A binder for the chosen site on the DUF3168 domain-containing protein from Caudoviricetes faced a mixed chemical problem. It had to cover hydrophobic side chains spread over strands and loops, while accommodating the arginines, glutamates and exposed backbone among them. Here, substitutions were made in a helical minibinder of 68 residues, each variant being built on the best design so far and compared with it. All structures and binding changes came from a computational model that assessed predicted interfaces, and none was measured.

Target sequence: MATILESIGDYLVTNSQGTLGTSIFLGTLPESPDACVAVYENSGSSPAFTMGAGGIRIDYPMIQIICRAGREDYPTARDKADTIRILLASVLETTVSGVHIMRIEPMGSVNQLGVDPKYRPLISVNFRCLVRM

Starting binder sequence: SEDDPNYKDAEIFVEWLANQSDEAEEDGEEEWFKKDLPFLARILEEYAEENPGADVTEAREKLRELMA

Predicted complex (target, then binder):
Amino acid sequence: MATILESIGDYLVTNSQGTLGTSIFLGTLPESPDACVAVYENSGSSPAFTMGAGGIRIDYPMIQIICRAGREDYPTARDKADTIRILLASVLETTVSGVHIMRIEPMGSVNQLGVDPKYRPLISVNFRCLVRM
Amino acid sequence: SEDDPNYKDAEIFVEWLANQSDEAEEDGEEEWFKKDLPFLARILEEYAEENPGADVTEAREKLRELMA
């Protein structure tokens, strides 16, 4: 059974945002390629809650997505972040890789994190997910 | 009966909702918590359908209160 991290990654692949292990990475931001998307899972706002004899489970995982582009190419990183923000905000009652995502809420605006030591821009977008199992 | 493990799930859900509502209010996140409430209400009704002996009256009332 996939985690929420894997589910978000698969959703991005299905919606033409990249390829897992090549331009979309889960839990890490590798040295290459310059332009890529990294997906991180943060602690949720509350513990998972189960009703019935293991039947219905409610969880609020938090996801951070980092969009990086090539050296000094802020517009590409920003466009990718905006695209992913809109894409994930449109998710309603969608099952991805066995994870039932009820809705995804973008948390605030996109955040410029500056550039890395290779002058590659980094943009952060944060989300809260309502998930049932 | 009150000794049935499933009987208490709805009561615990009411407490969980209250805690989520309080945390959302403290964090200034009431608007997006309110967007979750219709989904949480549907989840409760699915639970009630799968567990016809469960008393969900208080949970329904709590959700109605929060949605007002």
């Amino acid at each position: 059974m996939a985690t929420i991290l894997e589910s978000i990654g698969d959703y991005l692949v299905t919606n033409s945002q990249g390829t897992l292990g090549t331009s979309i990475f889960l839990g890490t931001l590798p040295e290459s390629p310059d332009a890529c998307v990294a997906v991180y899972e943060n602690s949720g706002s509350s513990p998972a809650f189960t009703m019935g004899a293991g039947g219905i489970r409610i969880d609020y995982p938090m996801i951070q997505i980092i969009c990086r582009a090539g050296r000094e190419d802020y517009p590409t990183a920003r466009d990718k972040a905006d695209t992913i923000r809109i894409l994930l905000a449109s998710v309603l009652e969608t099952t991805v890789s066995g994870v039932h995502i009820m809705r995804i809420e973008p948390m605030g605006s996109v955040n410029q994190l500056g550039v890395d030591p290779k002058y590659r821009p980094l943009i952060s977008v944060n989300f809260r997910c309502l998930v049932r199992m | 009966s009150e000794d049935d493990p499933n009987y208490k799930d709805a009561e615990i859900f009411v407490e969980w909702l209250a805690n989520q509502s309080d945390e959302a209010e403290e964090d200034g996140e009431e608007e997006w918590f309110k967007k979750d409430l219709p989904f949480l209400a549907r989840i409760l009704e699915e639970y009630a359908e799968e567990n016809p002996g469960a008393d969900v009256t208080e949970a329904r009332e709590k959700l109605r209160e929060l949605m007002a």

In the starting model, the binder's first helix laid Ile12, Phe13 and Trp16 against target Phe49, and its Gln20 hydrogen-bonded to target Ser46. The second helix placed Phe39, Leu40 and Ile43 on largely hydrophobic surface, with charged residues on either side.

The first variant changed aspartate 36 to asparagine and was predicted to be a better binder than the starting design. In the second helix, Asp36 had formed salt bridges with target Arg103 and Arg128 and a hydrogen bond to Tyr60. Asn36 instead hydrogen-bonded to Arg103 and still rested on Leu130, while binder Trp32 gained packing on target Arg103 and Cys129. A neutral amide may have been cheaper to bury beside a leucine than a carboxylate. The substitution was carried forward.

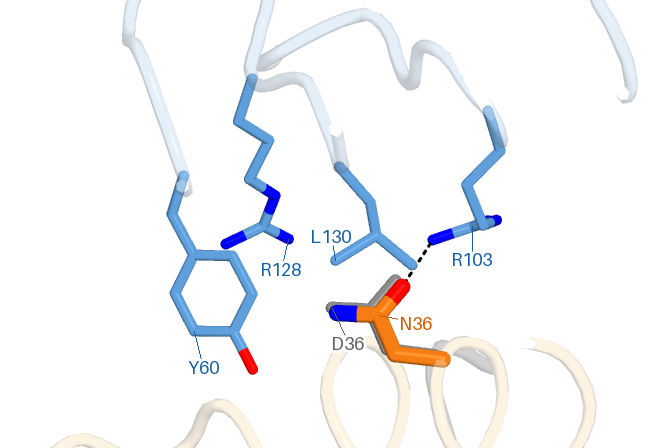
Aspartate 36 to asparagine beside target Tyr60, Arg103, Arg128 and Leu130, with the old side chain gray, the new one orange and the target's residues blue. Here and below, any dashes link polar atoms that lie close in one sampled model; only those that persist from model to model count as bonds in the text.

Changing lysine 35 to aspartate together with glutamate 46 to aspartate left predicted binding essentially where it was. Lys35 had leaned on the like-charged target Arg103, and Asp35 merely lay near another like charge, Glu105. Further along the second helix, Asp46 preserved the salt bridge to target Arg132. Neither substitution was kept.

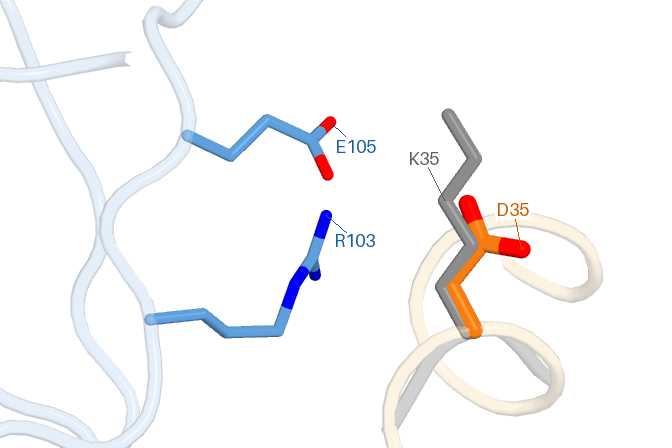
Lysine 35 to aspartate, with target Arg103 and Glu105.

Swapping glutamate 29 to tryptophan gave a weaker binder in the model. In the best design so far, Glu29 of the second helix formed a salt bridge with target Arg128. The indole only grazed Arg128 and Tyr60, apparently offering too little packing to replace the charge pair, and it was discarded.

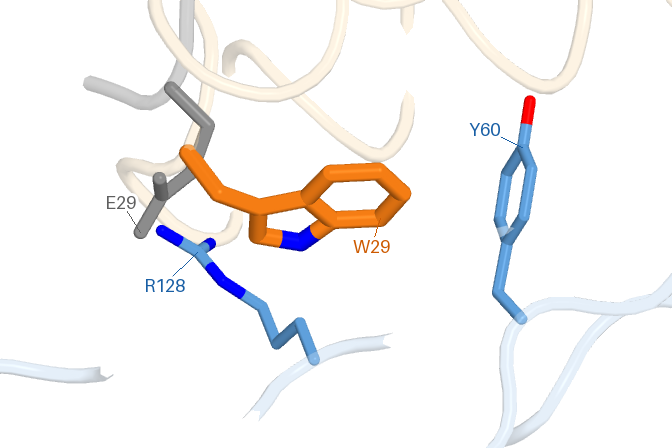
Glutamate 29 to tryptophan, with target Tyr60 and Arg128.

The glutamate 29 to proline variant was predicted to perform far worse than the best design so far, and it could not be placed reliably on the target. Proline cannot pair with target Arg128 and lacks a backbone amide hydrogen, so it may have disturbed the helix as well as removing the salt bridge.

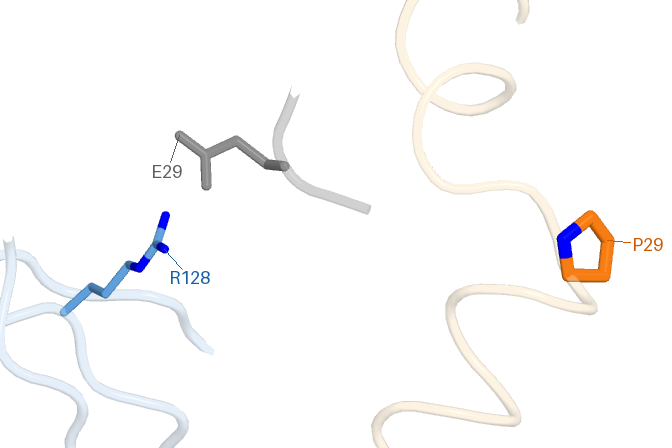
Glutamate 29 to proline, laid onto the earlier design's pose, with target Arg128.

For phenylalanine 13 to methionine, phenylalanine 39 to valine and glutamate 50 to histidine together, the model estimated greatly diminished binding. Phe13 had covered target Phe49 and Met51, and Phe39 had lain against Leu92, Glu93, Met102, Arg103 and Leu130, whereas Glu50 only brushed Arg132. Losing both aromatic rings was a plausible cause, but no dependable complex emerged and the effects could not be separated.

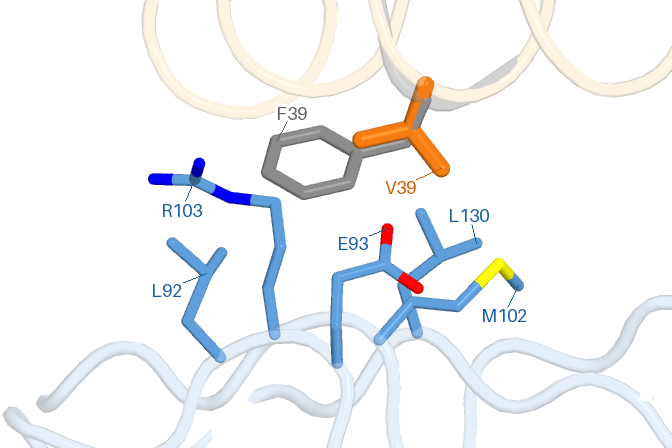
Phenylalanine 39 to valine, with target Leu92, Glu93, Met102, Arg103 and Leu130.

With phenylalanine 39 to tryptophan and isoleucine 43 to serine, the computed affinity fell. Trp39 reached the same target residues as the phenylalanine, but the small, polar Ser43 gave up the isoleucine's packing on target Ile56, Ile58 and Met102. This pointed to position 43, although a cost from the larger ring could not be excluded. The asparagine 36 design remained the best so far.

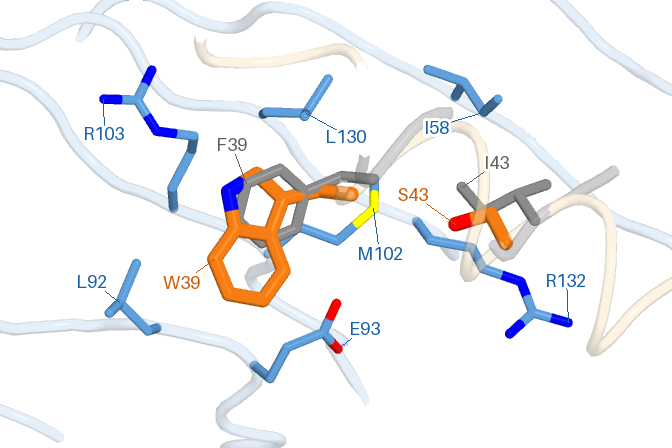
Phenylalanine 39 to tryptophan and isoleucine 43 to serine, with target Ile58, Leu92, Glu93, Met102, Arg103, Leu130 and Arg132.

The variant combining glutamate 29 to lysine with isoleucine 43 to proline was predicted to be a far worse binder, and its position on the target was uncertain. Lysine put a positive charge where an acid had paired with target Arg128, while proline replaced a hydrophobic contact residue within the helix. Either could have been enough.

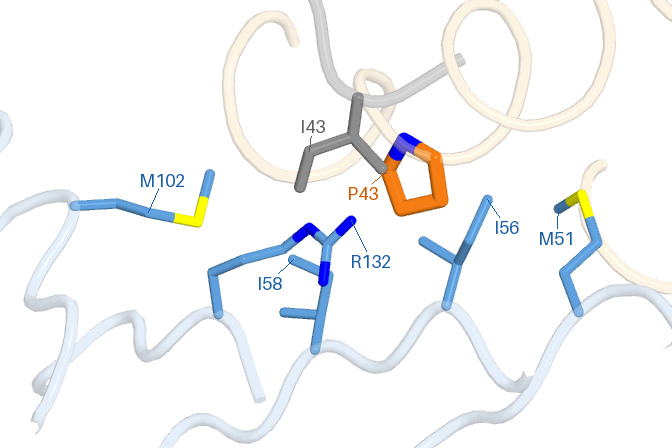
Isoleucine 43 to proline, with target Met51, Ile56, Ile58, Met102 and Arg132.

Together, tyrosine 7 to isoleucine, lysine 8 to leucine and glutamate 29 to aspartate pushed predicted binding upward. Positions 7 and 8, in the loop before the first helix, had made no lasting contact. Leu8 now packed on target Phe49, Met51 and Ile56, Ile7 skimmed Met51, and Asp29 retained the salt bridge to Arg128. Binder Trp16 also gained a hydrogen bond to the backbone of target Pro47. The added hydrophobic cover was a likely contributor, though no substitution was tested alone. All three were carried forward.

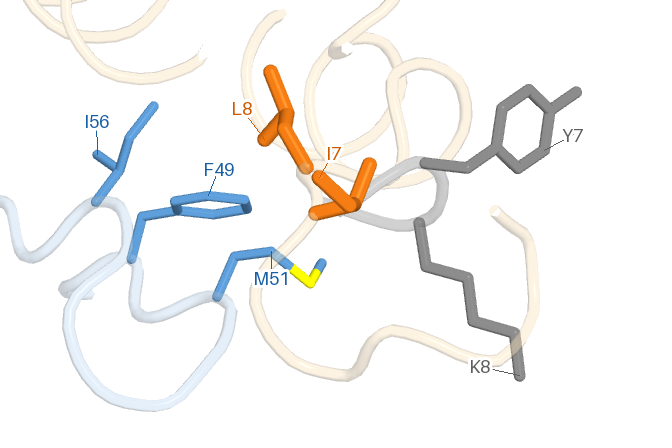
Lysine 8 to leucine and tyrosine 7 to isoleucine, with the old binder laid onto the new pose, beside target Phe49, Met51 and Ile56.

Introducing tryptophan 16 to glycine and aspartate 29 to proline produced a much weaker predicted binder, with no trustworthy placement. Glycine removed the ring that had hydrogen-bonded to target Pro47 and covered Ala48, Phe49, Ile58 and Tyr60, and proline again eliminated the partner of Arg128. Both residues also tend to destabilize helices.

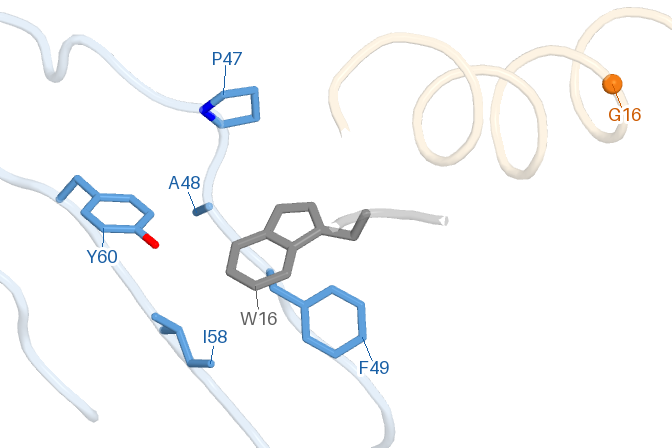
Tryptophan 16 to glycine, laid onto the earlier design's pose, with target Pro47, Ala48, Phe49, Ile58 and Tyr60.

The tryptophan 16 to phenylalanine variant performed far worse in the model than the best design so far. Phe16 still packed on target Phe49 and Tyr60, but it no longer reached Ala48 or Ile58 and had no donor for the backbone of Pro47. An aromatic ring alone seemed insufficient here, and tryptophan was retained.

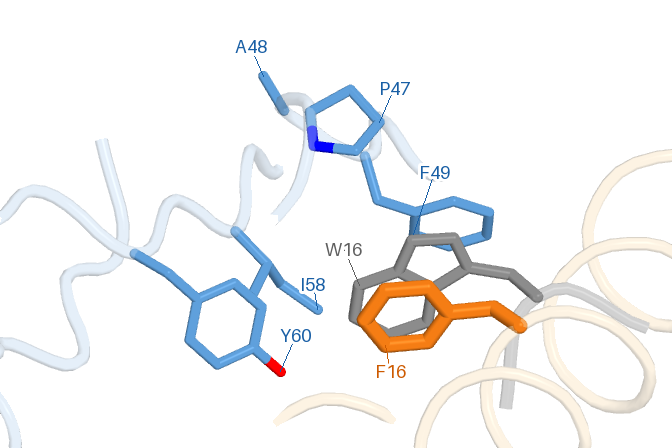
Tryptophan 16 to phenylalanine, with target Pro47, Ala48, Phe49, Ile58 and Tyr60.

The model estimated that tryptophan 16 to tyrosine, with arginine 42 to glutamate, boosted binding. Tyr16 kept the hydrogen bond to the target Pro47 backbone and the packing on Phe49, and it added a hydrogen bond to Tyr60. The binder's Asn6 and Leu8 also gained backbone hydrogen bonds with target Thr50. Glu42, in the second helix, exchanged a salt bridge with target Glu93 for a like-charge approach, which offered no evident benefit. The contrast with phenylalanine suggested that hydrogen bonding at position 16 mattered, but the gain belonged to the pair, and both were carried forward.

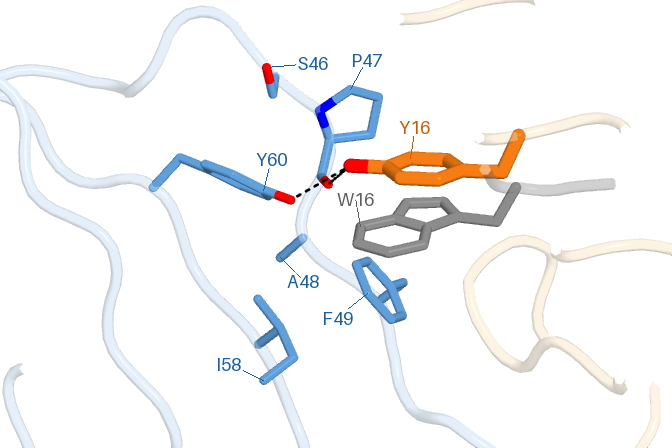
Tryptophan 16 to tyrosine, with target Ser46, Pro47, Ala48, Phe49, Ile58 and Tyr60.

With leucine 8 to isoleucine, glutamine 20 to arginine and aspartate 29 to glutamate, the predicted affinity stayed about the same. Ile8 preserved the backbone hydrogen bonds to target Thr50 and Gly52 and packed on Phe49 and Met51, while Glu29 still paired with Arg128. Arg20 lost the hydrogen bond to target Ser46 but rested on Pro47, so that bond was dispensable in this combination. The set was not adopted.

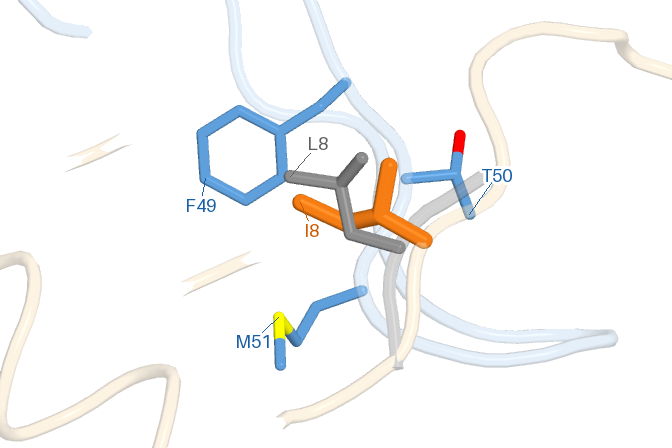
Leucine 8 to isoleucine, with target Phe49, Thr50 and Met51.

The glutamine 20 to methionine variant was computed to be a far worse binder than the best design so far. Methionine lost the hydrogen bond to target Ser46 and made only glancing contact with Pro47. Since arginine had been tolerated without that bond, the position may have needed a polar side chain or some compensating contact. The contacts did not fully explain so large a drop.

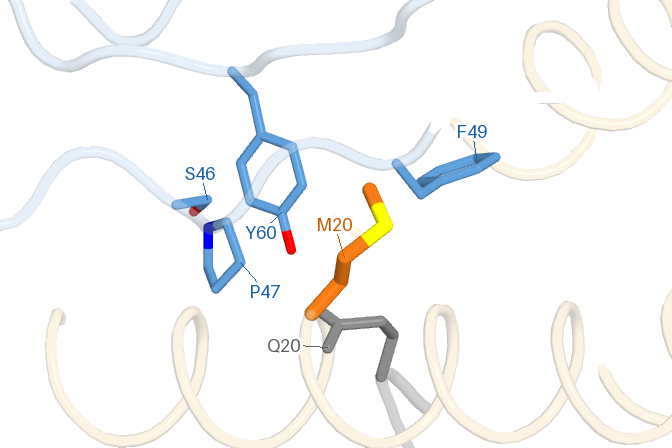
Glutamine 20 to methionine, with target Ser46, Pro47, Phe49 and Tyr60.

Pairing glutamine 20 to methionine with leucine 44 to tyrosine drove predicted binding sharply downward and left the binding mode unresolved. Leu44, in the second helix, had scarcely reached target Met51. Methionine 20 had been damaging alone, so little could be inferred about the tyrosine except that it brought no rescue.

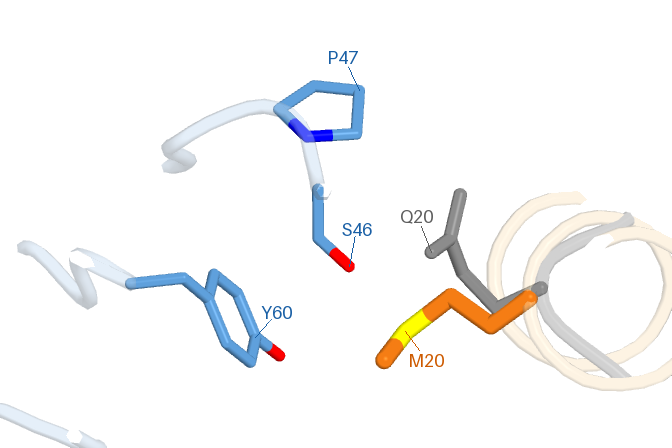
Glutamine 20 to methionine, laid onto the earlier design's pose, with target Ser46, Pro47 and Tyr60.

When glutamine 20 to methionine was joined by alanine 41 to arginine and lysine 62 to tyrosine, the binder ended up far weaker in the prediction, without a credible docked position. Neither Ala41 in the second helix nor Lys62 in the third had been in steady contact with the target, leaving the methionine as the simplest explanation.

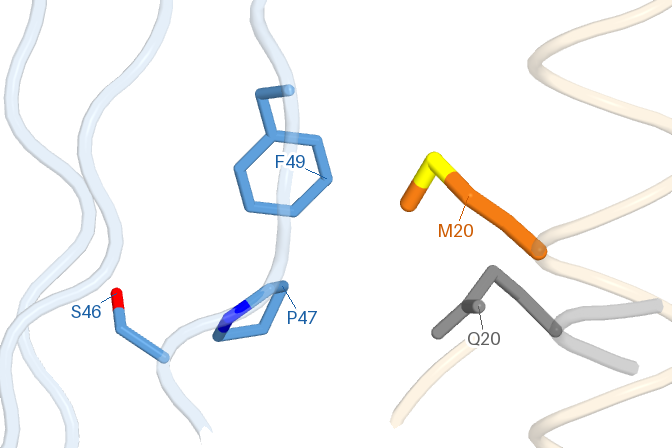
Glutamine 20 to methionine, with target Ser46, Pro47 and Phe49.

A variant with aspartate 9 to asparagine, glutamate 42 to arginine and tyrosine 47 to alanine was expected to perform worse than the best design so far. Position 9 remained marginal, and Arg42 restored the salt bridge to target Glu93. Ala47, however, touched target Ile56 in place of Met51 and Gly52, which the tyrosine had covered. The binder shifted and lost its backbone hydrogen bonds to target Thr50. Removing the ring may have loosened the hold on this loop, outweighing the recovered charge pair.

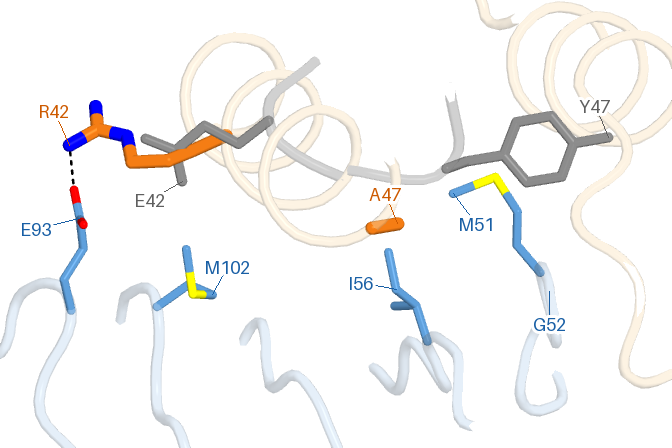
Tyrosine 47 to alanine and glutamate 42 to arginine, with target Met51, Gly52, Ile56, Glu93 and Met102.

The model estimated that aspartate 29 to glycine greatly diminished binding. The salt bridge to target Arg128 disappeared, as did the backbone hydrogen bond between binder Asn6 and target Thr50. As with the other non-acidic replacements, the missing carboxylate was a likely cause, perhaps compounded by glycine's flexibility.

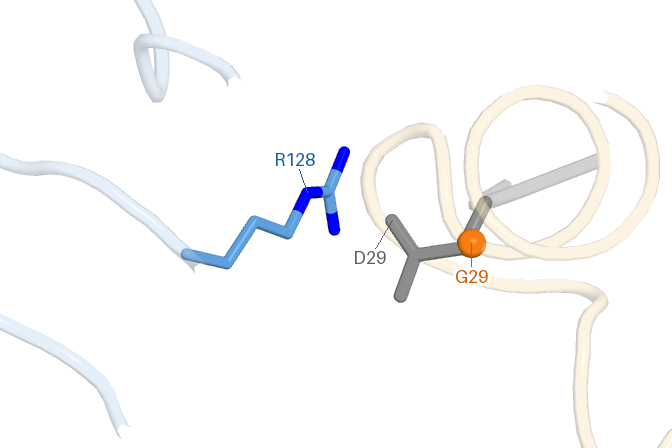
Aspartate 29 to glycine, with target Arg128.

With glutamine 20 to methionine and lysine 62 to tyrosine, the predicted affinity fell steeply and no reliable complex was obtained. Position 62 had not engaged the target, and the result matched those of the other methionine 20 variants. The best design so far was unchanged.

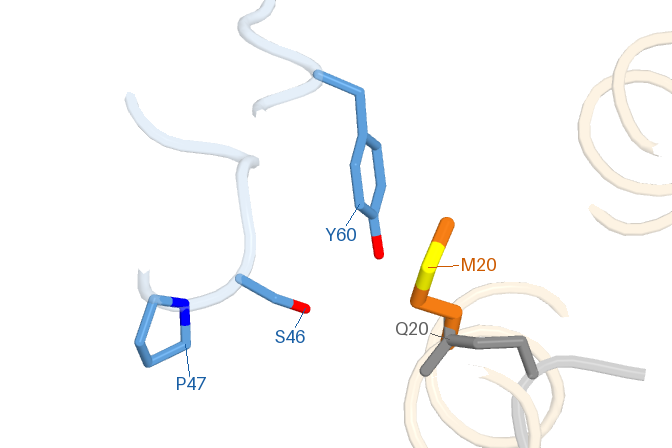
Glutamine 20 to methionine, with target Ser46, Pro47 and Tyr60.

The overall best design was therefore the one obtained on adding Tyr16 and Glu42 to the earlier Ile7, Leu8, Asp29 and Asn36. It was predicted to bind far better than the starting design, with a confidently modelled interface.

Final binder sequence: SEDDPNILDAEIFVEYLANQSDEAEEDGDEEWFKKNLPFLAEILEEYAEENPGADVTEAREKLRELMA

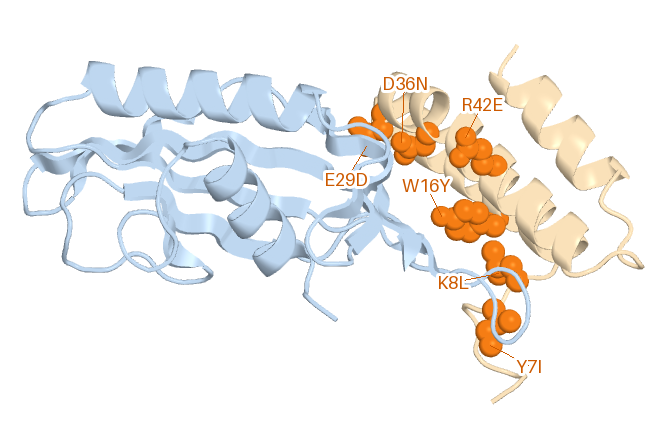
The whole final complex, with the target pale blue, the binder pale orange and the side chains that differ from the start shown as orange spheres.

Overall, the predictions favored a binder that held the target loop from Ser46 to Gly52 through both packing and hydrogen bonds. That meant an aliphatic residue at binder position 8, backbone pairing with target Thr50, a ring able to donate a hydrogen bond at 16, and a polar residue at 20. Over the strands, they favored an acid at 29 for target Arg128 and a neutral amide at 36 beside Arg103 and Leu130. Aromatic residues at 13, 39 and 47 and isoleucine at 43 supplied hydrophobic cover, although these were only altered in combinations. An acid at 46 paired with target Arg132, whereas the charges at 35 and 42 appeared less decisive.

The predictions argued against removing the acid at 29, placing phenylalanine at 16 or methionine at 20, shrinking the large hydrophobic side chains, and putting proline or glycine into the contacting helices.